Side-chain swaps in a minibinder for a Vibrio DUF4123 protein

The target is a DUF4123 domain-containing protein from Vibrio: MSIAQLAPEWNINSVSPVSTVSDQRIYALIEPLLWPDFQSVLADNESEALFDRTRFASVTNGPQLVHLGQELKKVEALQRHLESAPAGCLMMTPDHVGLHALAESLRSRVTVTYHQAATVLRFCEPRKLVMFLGALSTEQRQQFFPRLNRIDWYDKQWLSAQWPAGDAQRPLTNWVVEENQVQTMTMIANQWQGVSV

The starting minibinder is: GALTKEEFEKVFEELKKKQAEKFEKSVKEFKEKGNEGTIDLFVSEAVYRFMKKEIEKVVPEENREEMFDLLEEYLYLLLVEYDKKQ

In silico complex, binder last:
Amino acid sequence: MSIAQLAPEWNINSVSPVSTVSDQRIYALIEPLLWPDFQSVLADNESEALFDRTRFASVTNGPQLVHLGQELKKVEALQRHLESAPAGCLMMTPDHVGLHALAESLRSRVTVTYHQAATVLRFCEPRKLVMFLGALSTEQRQQFFPRLNRIDWYDKQWLSAQWPAGDAQRPLTNWVVEENQVQTMTMIANQWQGVSV
Amino acid sequence: GALTKEEFEKVFEELKKKQAEKFEKSVKEFKEKGNEGTIDLFVSEAVYRFMKKEIEKVVPEENREEMFDLLEEYLYLLLVEYDKKQ
């Protein structure tokens, strides 16, 4: 059963691994703490440490944003690793969105506010993406991630969420997680946890 | 007044210990309540609130922002370690 048959309201699709790309750039967001040897696959690619110029800058092995462009051989190798270990996700942007612009946008989302408390949000962790993205409308996805328009990840199967890219010329403001979103995330996480593949 | 470098490091190590203890206690509590799927959101909020209060008790105002930033970095590492074990 595809995820859309289980819960169409989550607006998440079961997909095949990416094998073609048109009019988009592919990025990988990798957690080196979960995949120390990631450079054996991605060493030659342009990359940027997500935590640079944030209050997390002292974490030297924090998330890495890697530009894959349309290098489908590397995308295939990356996807094979992610099927066996939950060390990141694929992020896709309109063709004009470069590495630095995407990294700047993502930096403003490493923490969110819930009940006036800063909360670390690890959106590079694929096991959290069903609950997080499933609780966001298409408009909220665009507001949270205005520079990208698709995330693909492996969690029990290959999954994809898509939305129209936003106009990311303005600096992002702090994201406040509403109580009903947390309740929805909890419901989704509990339902997804019970799905066998 | 502001803490010296040596004093800051000593207080930081003490607060890291308290943070790790609170993290583990919160994980146990939220698992018992059936919130396992969203555990890192609830644990992150609980630890943040606890550490903000602990910092106010022992850290001069001039040092609080730096201390909190370092403890948030440590919280990130605790969350990654938790996920690694899952």

All structures and binding effects here are predicted by computation, and none is measured in a laboratory.

Problem: Would swapping E to S at position 45 of the binder be preferred over the starting design?

Solution: No, neither is predicted to bind better, so the start remains the working design. In helix 2, serine trades packing against target Y114 and H115 for a hydrogen bond to the Y114 backbone. Binder E73 loses its bond to the target S58 backbone, perhaps offsetting any gain.

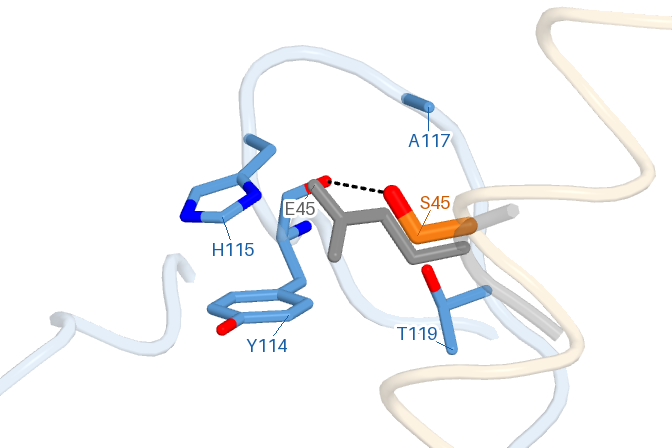
E to S at position 45, with the old side chain gray, the new one orange, and target Y114, H115, A117 and T119 blue. Dashes in these pictures mark polar contacts in a single prediction; the text goes by what most predictions agree on, which may be fewer bonds.

Problem: Can G to L at position 37, with D to Y at position 69, out-bind the working design?

Solution: No, the prediction is a tie. The loop leucine rests against target M131 and A189, which glycine only grazes, but neighboring binder T38 loses its hydrogen bond to target T186. In helix 3, tyrosine meets target R55 as aspartate does.

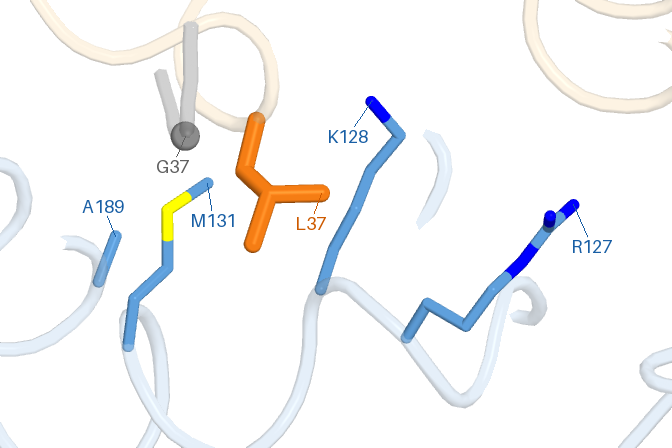
G to L at position 37, with target M131 and A189.

Problem: Does N to Y at position 35, with D to E at position 69, tighten binding?

Solution: No, predicted binding is essentially unchanged. The loop tyrosine makes fuller contact with target T186, while glutamate lets go of target R55. The effects may cancel, or both may be small.

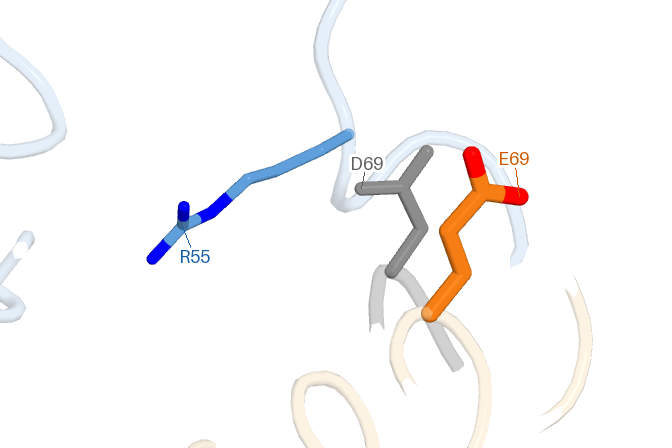
D to E at position 69, with target R55.

Problem: Suppose the swaps are Y to K at position 48 and E to V at position 72. Is that an upgrade?

Solution: No, a predicted downgrade. In helix 2, lysine gives up tyrosine's contact with target A117 and brings positive charge near target R55. In helix 3, valine still touches target F56 but loses the salt bridge to R55. Either swap could be responsible.

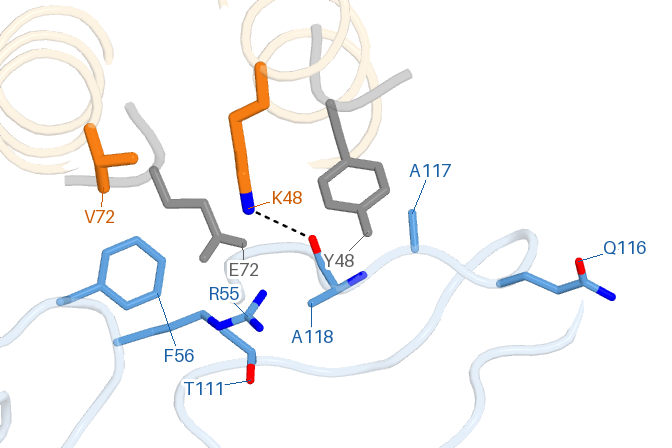
Y to K at position 48 and E to V at position 72, with target R55, F56 and A117.

Problem: Would K to L at position 84 be preferred for engaging the target?

Solution: No, the working design is predicted to bind better. Both side chains, late in helix 3, lie against target L34, so the contacts do not explain the drop.

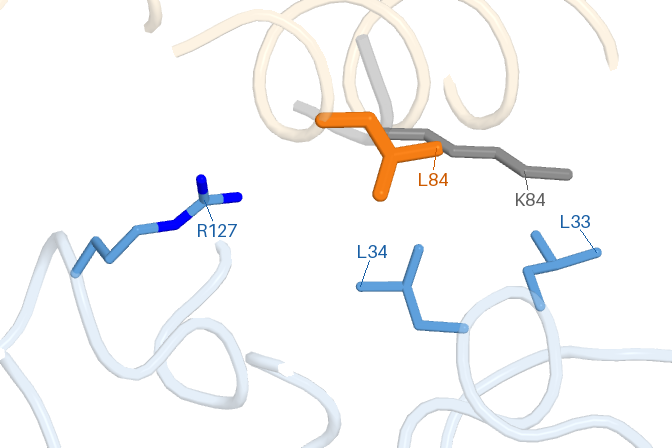
K to L at position 84, with target L33, L34 and R127.

Problem: Can T to W at position 38, with V to D at position 80, out-bind the working design?

Solution: No, it is predicted to fall far short, and its placement on the target is uncertain. In the working design, loop residue T38 nestles against target M131, M185 and T186, while V80 in helix 3 meets target L33, L34 and R122. Tryptophan may be too bulky, or aspartate's charge may be costly beside the leucines.

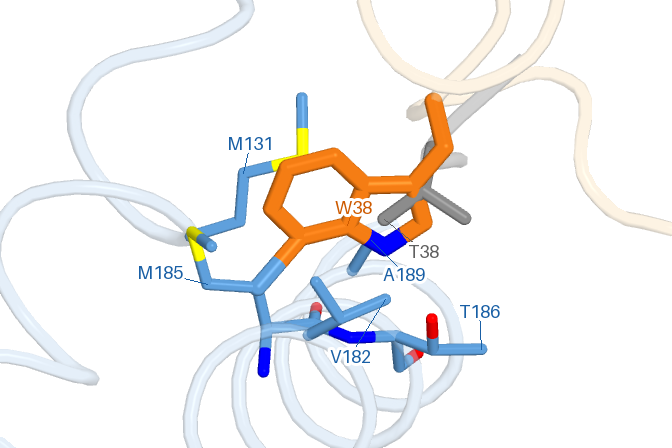
T to W at position 38, with target M131, M185 and T186.

Problem: Does T to R at position 38 make the binder hold the target more tightly?

Solution: No, predicted binding is weaker. Arginine forms a salt bridge with target E179 and touches V182, but abandons threonine's contacts, including the hydrogen bond to target T186. Binder L41 also leaves target M185, and binder F42 leaves target V182. The compact threonine seems to fit this helical surface better.

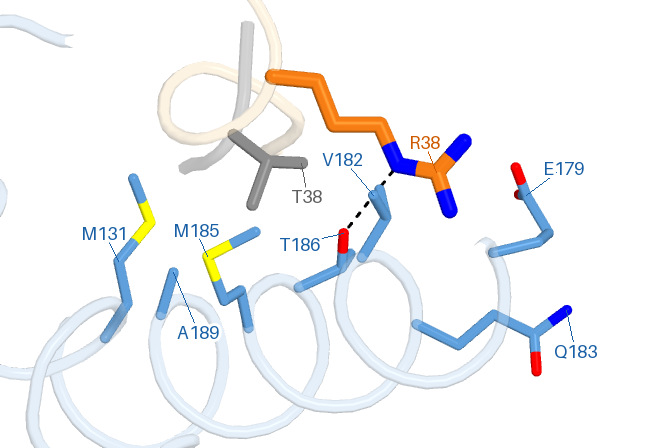
T to R at position 38, with target M131, E179, V182 and T186.

Problem: Suppose the swap is L to P at position 79. Is that an upgrade?

Solution: No, a large predicted downgrade. Leucine's contact with target V120 disappears. Proline probably also distorts helix 3, which would fit the more distant losses, such as binder E73 parting from target F56. A new salt bridge from binder D83 to target R127 does not compensate.

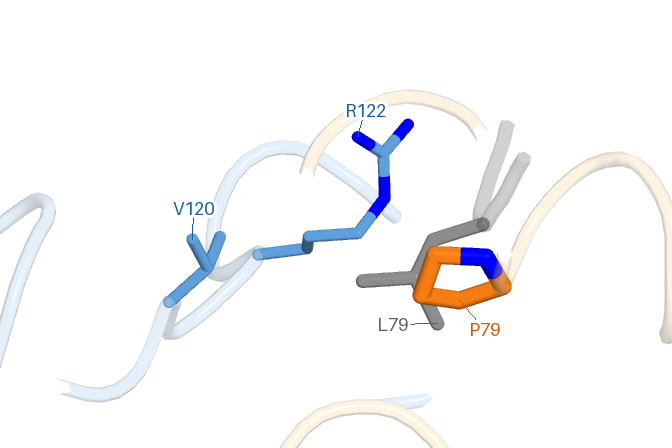
L to P at position 79, with target V120 and R122.

Problem: Would T to S at position 38, with V to W at position 80, be preferred?

Solution: No, the working design has better predicted binding. Lacking threonine's methyl group, serine only brushes target T186 and loses M131 and M185. Tryptophan keeps valine's partners and adds target E31 and E125, but binder contacts with target K128, A117 and F56 are lost elsewhere. This trial cannot separate the two swaps.

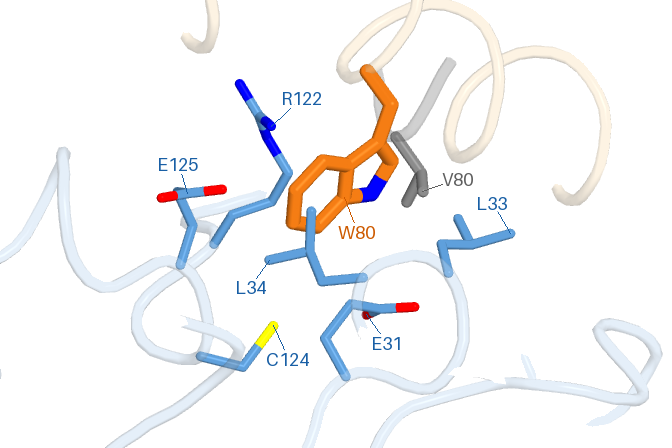
V to W at position 80, with target E31, L33, L34, R122 and E125.

Problem: Can F to R at position 42 out-bind the working design?

Solution: Yes, it is predicted to, and the swap is carried forward. Phenylalanine in helix 2 leans on target V182, whereas arginine forms a salt bridge with target E179 and a hydrogen bond to T186. Reaching E179 from here leaves binder T38 in place, which may explain why arginine fares better at 42 than at 38.

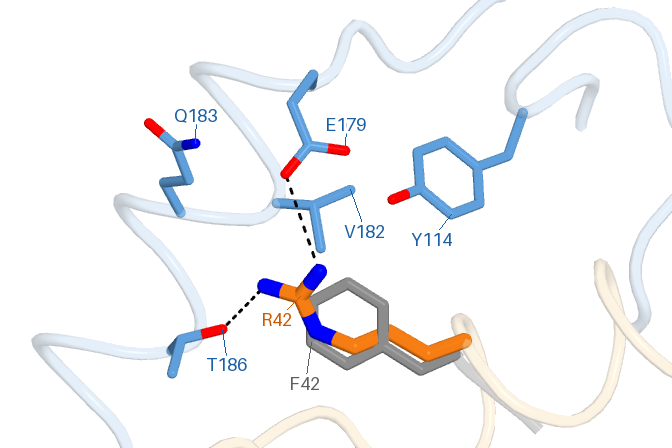
F to R at position 42, with target E179, V182 and T186.

Problem: Does adding E to S at position 73 tighten binding?

Solution: Yes, predicted binding is tighter, and the swap joins the working design. Glutamate in helix 3 lies across target F56, S58 and V59 and bonds to the S58 backbone. Serine instead hydrogen-bonds to target S58 and the R55 backbone. A short hydroxyl side chain appears to suit this target loop better than a long, charged one.

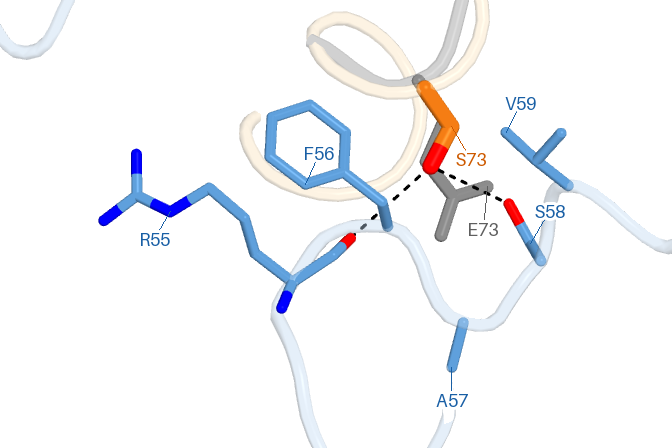
E to S at position 73, with target R55, F56, S58 and V59.

Problem: Suppose the swap is E to Q at position 36. Is that an upgrade?

Solution: No, more of a wash in the prediction. Neither loop residue holds a lasting contact with the target, so the charge probably matters little.

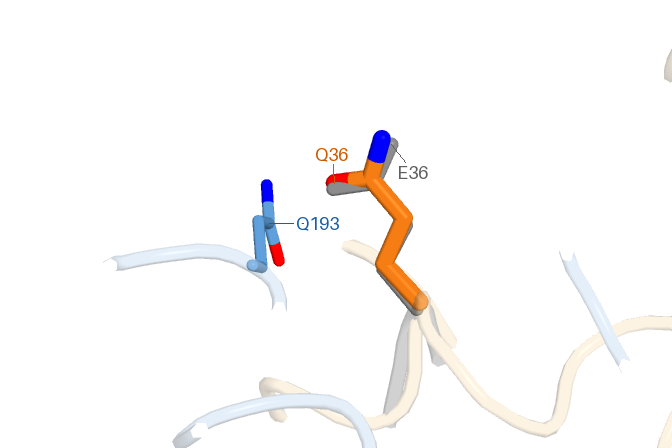
E to Q at position 36, with target Q193.

Problem: Would D to N at position 40, with E to S at position 45, be preferred?

Solution: Yes, it is predicted to bind better, and both helix 2 swaps are kept. Asparagine stays against target K128 without the salt bridge. Serine drops target H115 and T119 but still touches Y114 and bonds to its backbone, while binder L41 picks up T119. Serine alone ties in the first trial, so the gain may come from asparagine, the pairing or the swaps kept since.

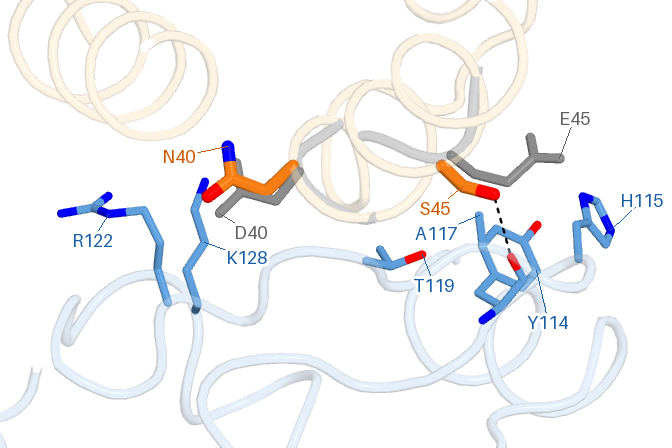
D to N at position 40 and E to S at position 45, with target Y114, T119 and K128.

Problem: Can K to M at position 84 out-bind the working design?

Solution: No, it ties in the prediction, and lysine stays. Methionine keeps the contact with target L34, and its flexible, unbranched chain may mimic lysine better than leucine does.

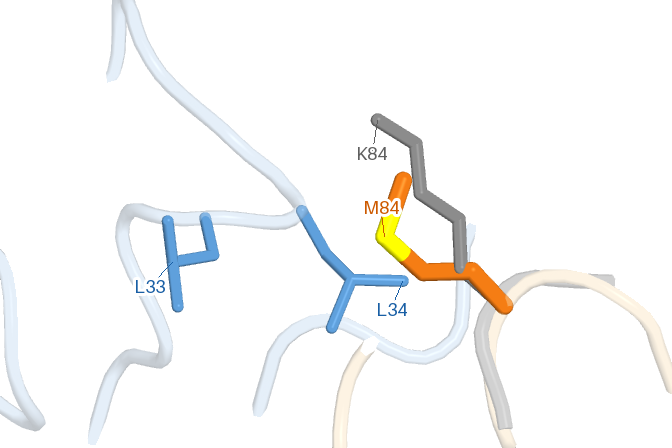
K to M at position 84, with target L33 and L34.

Problem: Does Y to F at position 76 give a tighter hold on the target?

Solution: No, modelled binding is about the same, and tyrosine stays. The helix 3 ring loses target V120 and its hydrogen bond to E31, yet remains among target F51, F56, V59, P63 and R122. The ring seems to matter more than its hydroxyl.

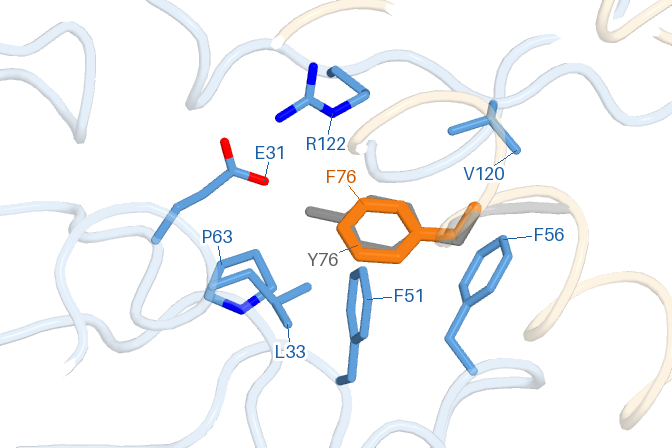
Y to F at position 76, with target E31, F51, F56, P63 and R122.

Problem: Suppose the swap is Q to G at position 86. Would binding benefit?

Solution: No, a predicted wash. The binder's last residue only grazes target R127 either way, so there is probably little to lose.

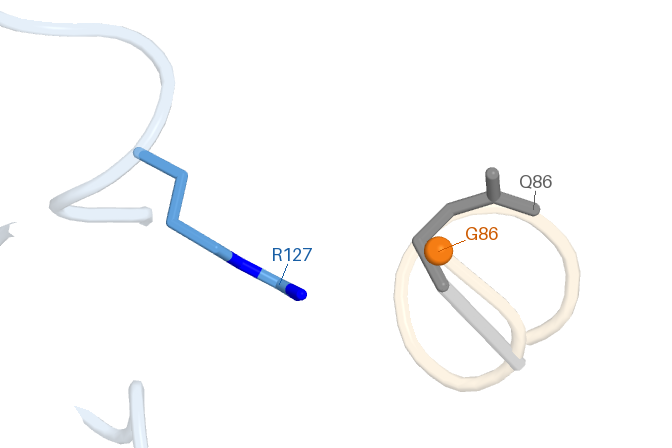
Q to G at position 86, with target R127.

Problem: Would S to T at position 45, with L to F at position 79, be preferred?

Solution: No, the working design is expected to bind better. Threonine gains target A117 and hydrogen-bonds to T119 instead of the Y114 backbone. Phenylalanine loses target V120 and only skims R122, and binder Y76 leaves V120 too. Either larger side chain may fit poorly.

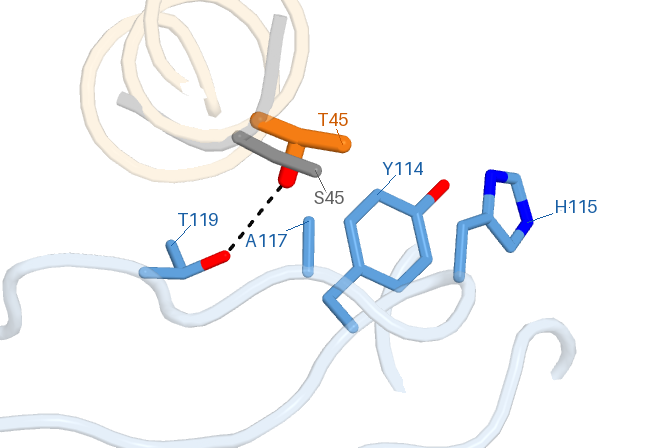
S to T at position 45, with target Y114, A117 and T119.

Problem: Can L to N at position 70, with K to W at position 84, out-bind the working design?

Solution: No, it is predicted to fall short. Position 70 still hardly reaches target S58, and position 84 still rests on target L34, so the contacts offer no explanation. Asparagine might destabilize helix 3, or tryptophan might be too bulky.

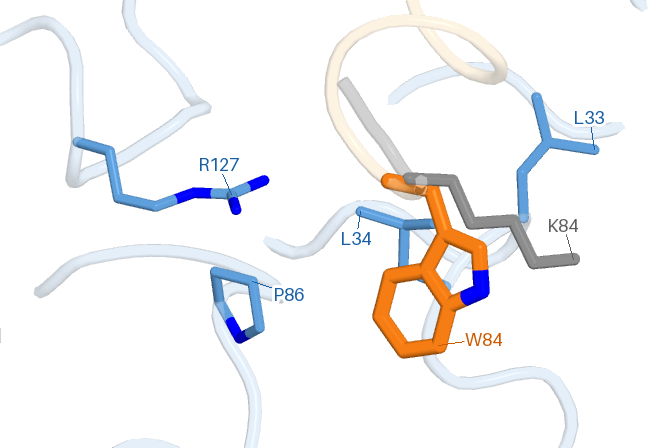
K to W at position 84, with target L33, L34 and R127.

The best design overall carries D to N at position 40, F to R at position 42, E to S at position 45 and E to S at position 73. Its interface is confidently modelled, and it is predicted to bind far better than the start.

Its sequence is: GALTKEEFEKVFEELKKKQAEKFEKSVKEFKEKGNEGTINLRVSSAVYRFMKKEIEKVVPEENREEMFDLLESYLYLLLVEYDKKQ

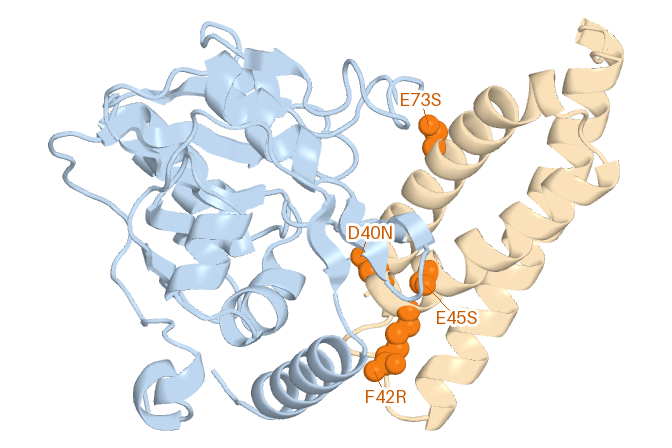
The final complex, with the target pale blue, the binder pale orange and side chains that differ from the start as orange spheres.

For this target, the predictions favor well-placed polar groups on the binder: arginine at 42 for target E179 and T186, and serine at 73 for the target loop around R55 and S58. They also favor, as a pair, asparagine at 40 beside target K128 and serine at 45 at the target Y114 backbone.

The favored packing comes from threonine at 38 against target M131, M185 and T186, an aromatic ring at 76 among target F51, F56 and P63, and leucine at 79 on target V120. Lysine or methionine suits 84. Binder Y48, E72 and V80 look worth keeping, though they are changed only in paired swaps, and binder D83, never varied, forms salt bridges with target R122 and K128.

The predictions disfavor proline at 79, arginine at 38 and leucine at 84. Less certainly, the paired swaps warn against tryptophan or serine at 38, negative charge or bulk at 80, larger side chains at 45 and 79, and positive charge near target R55.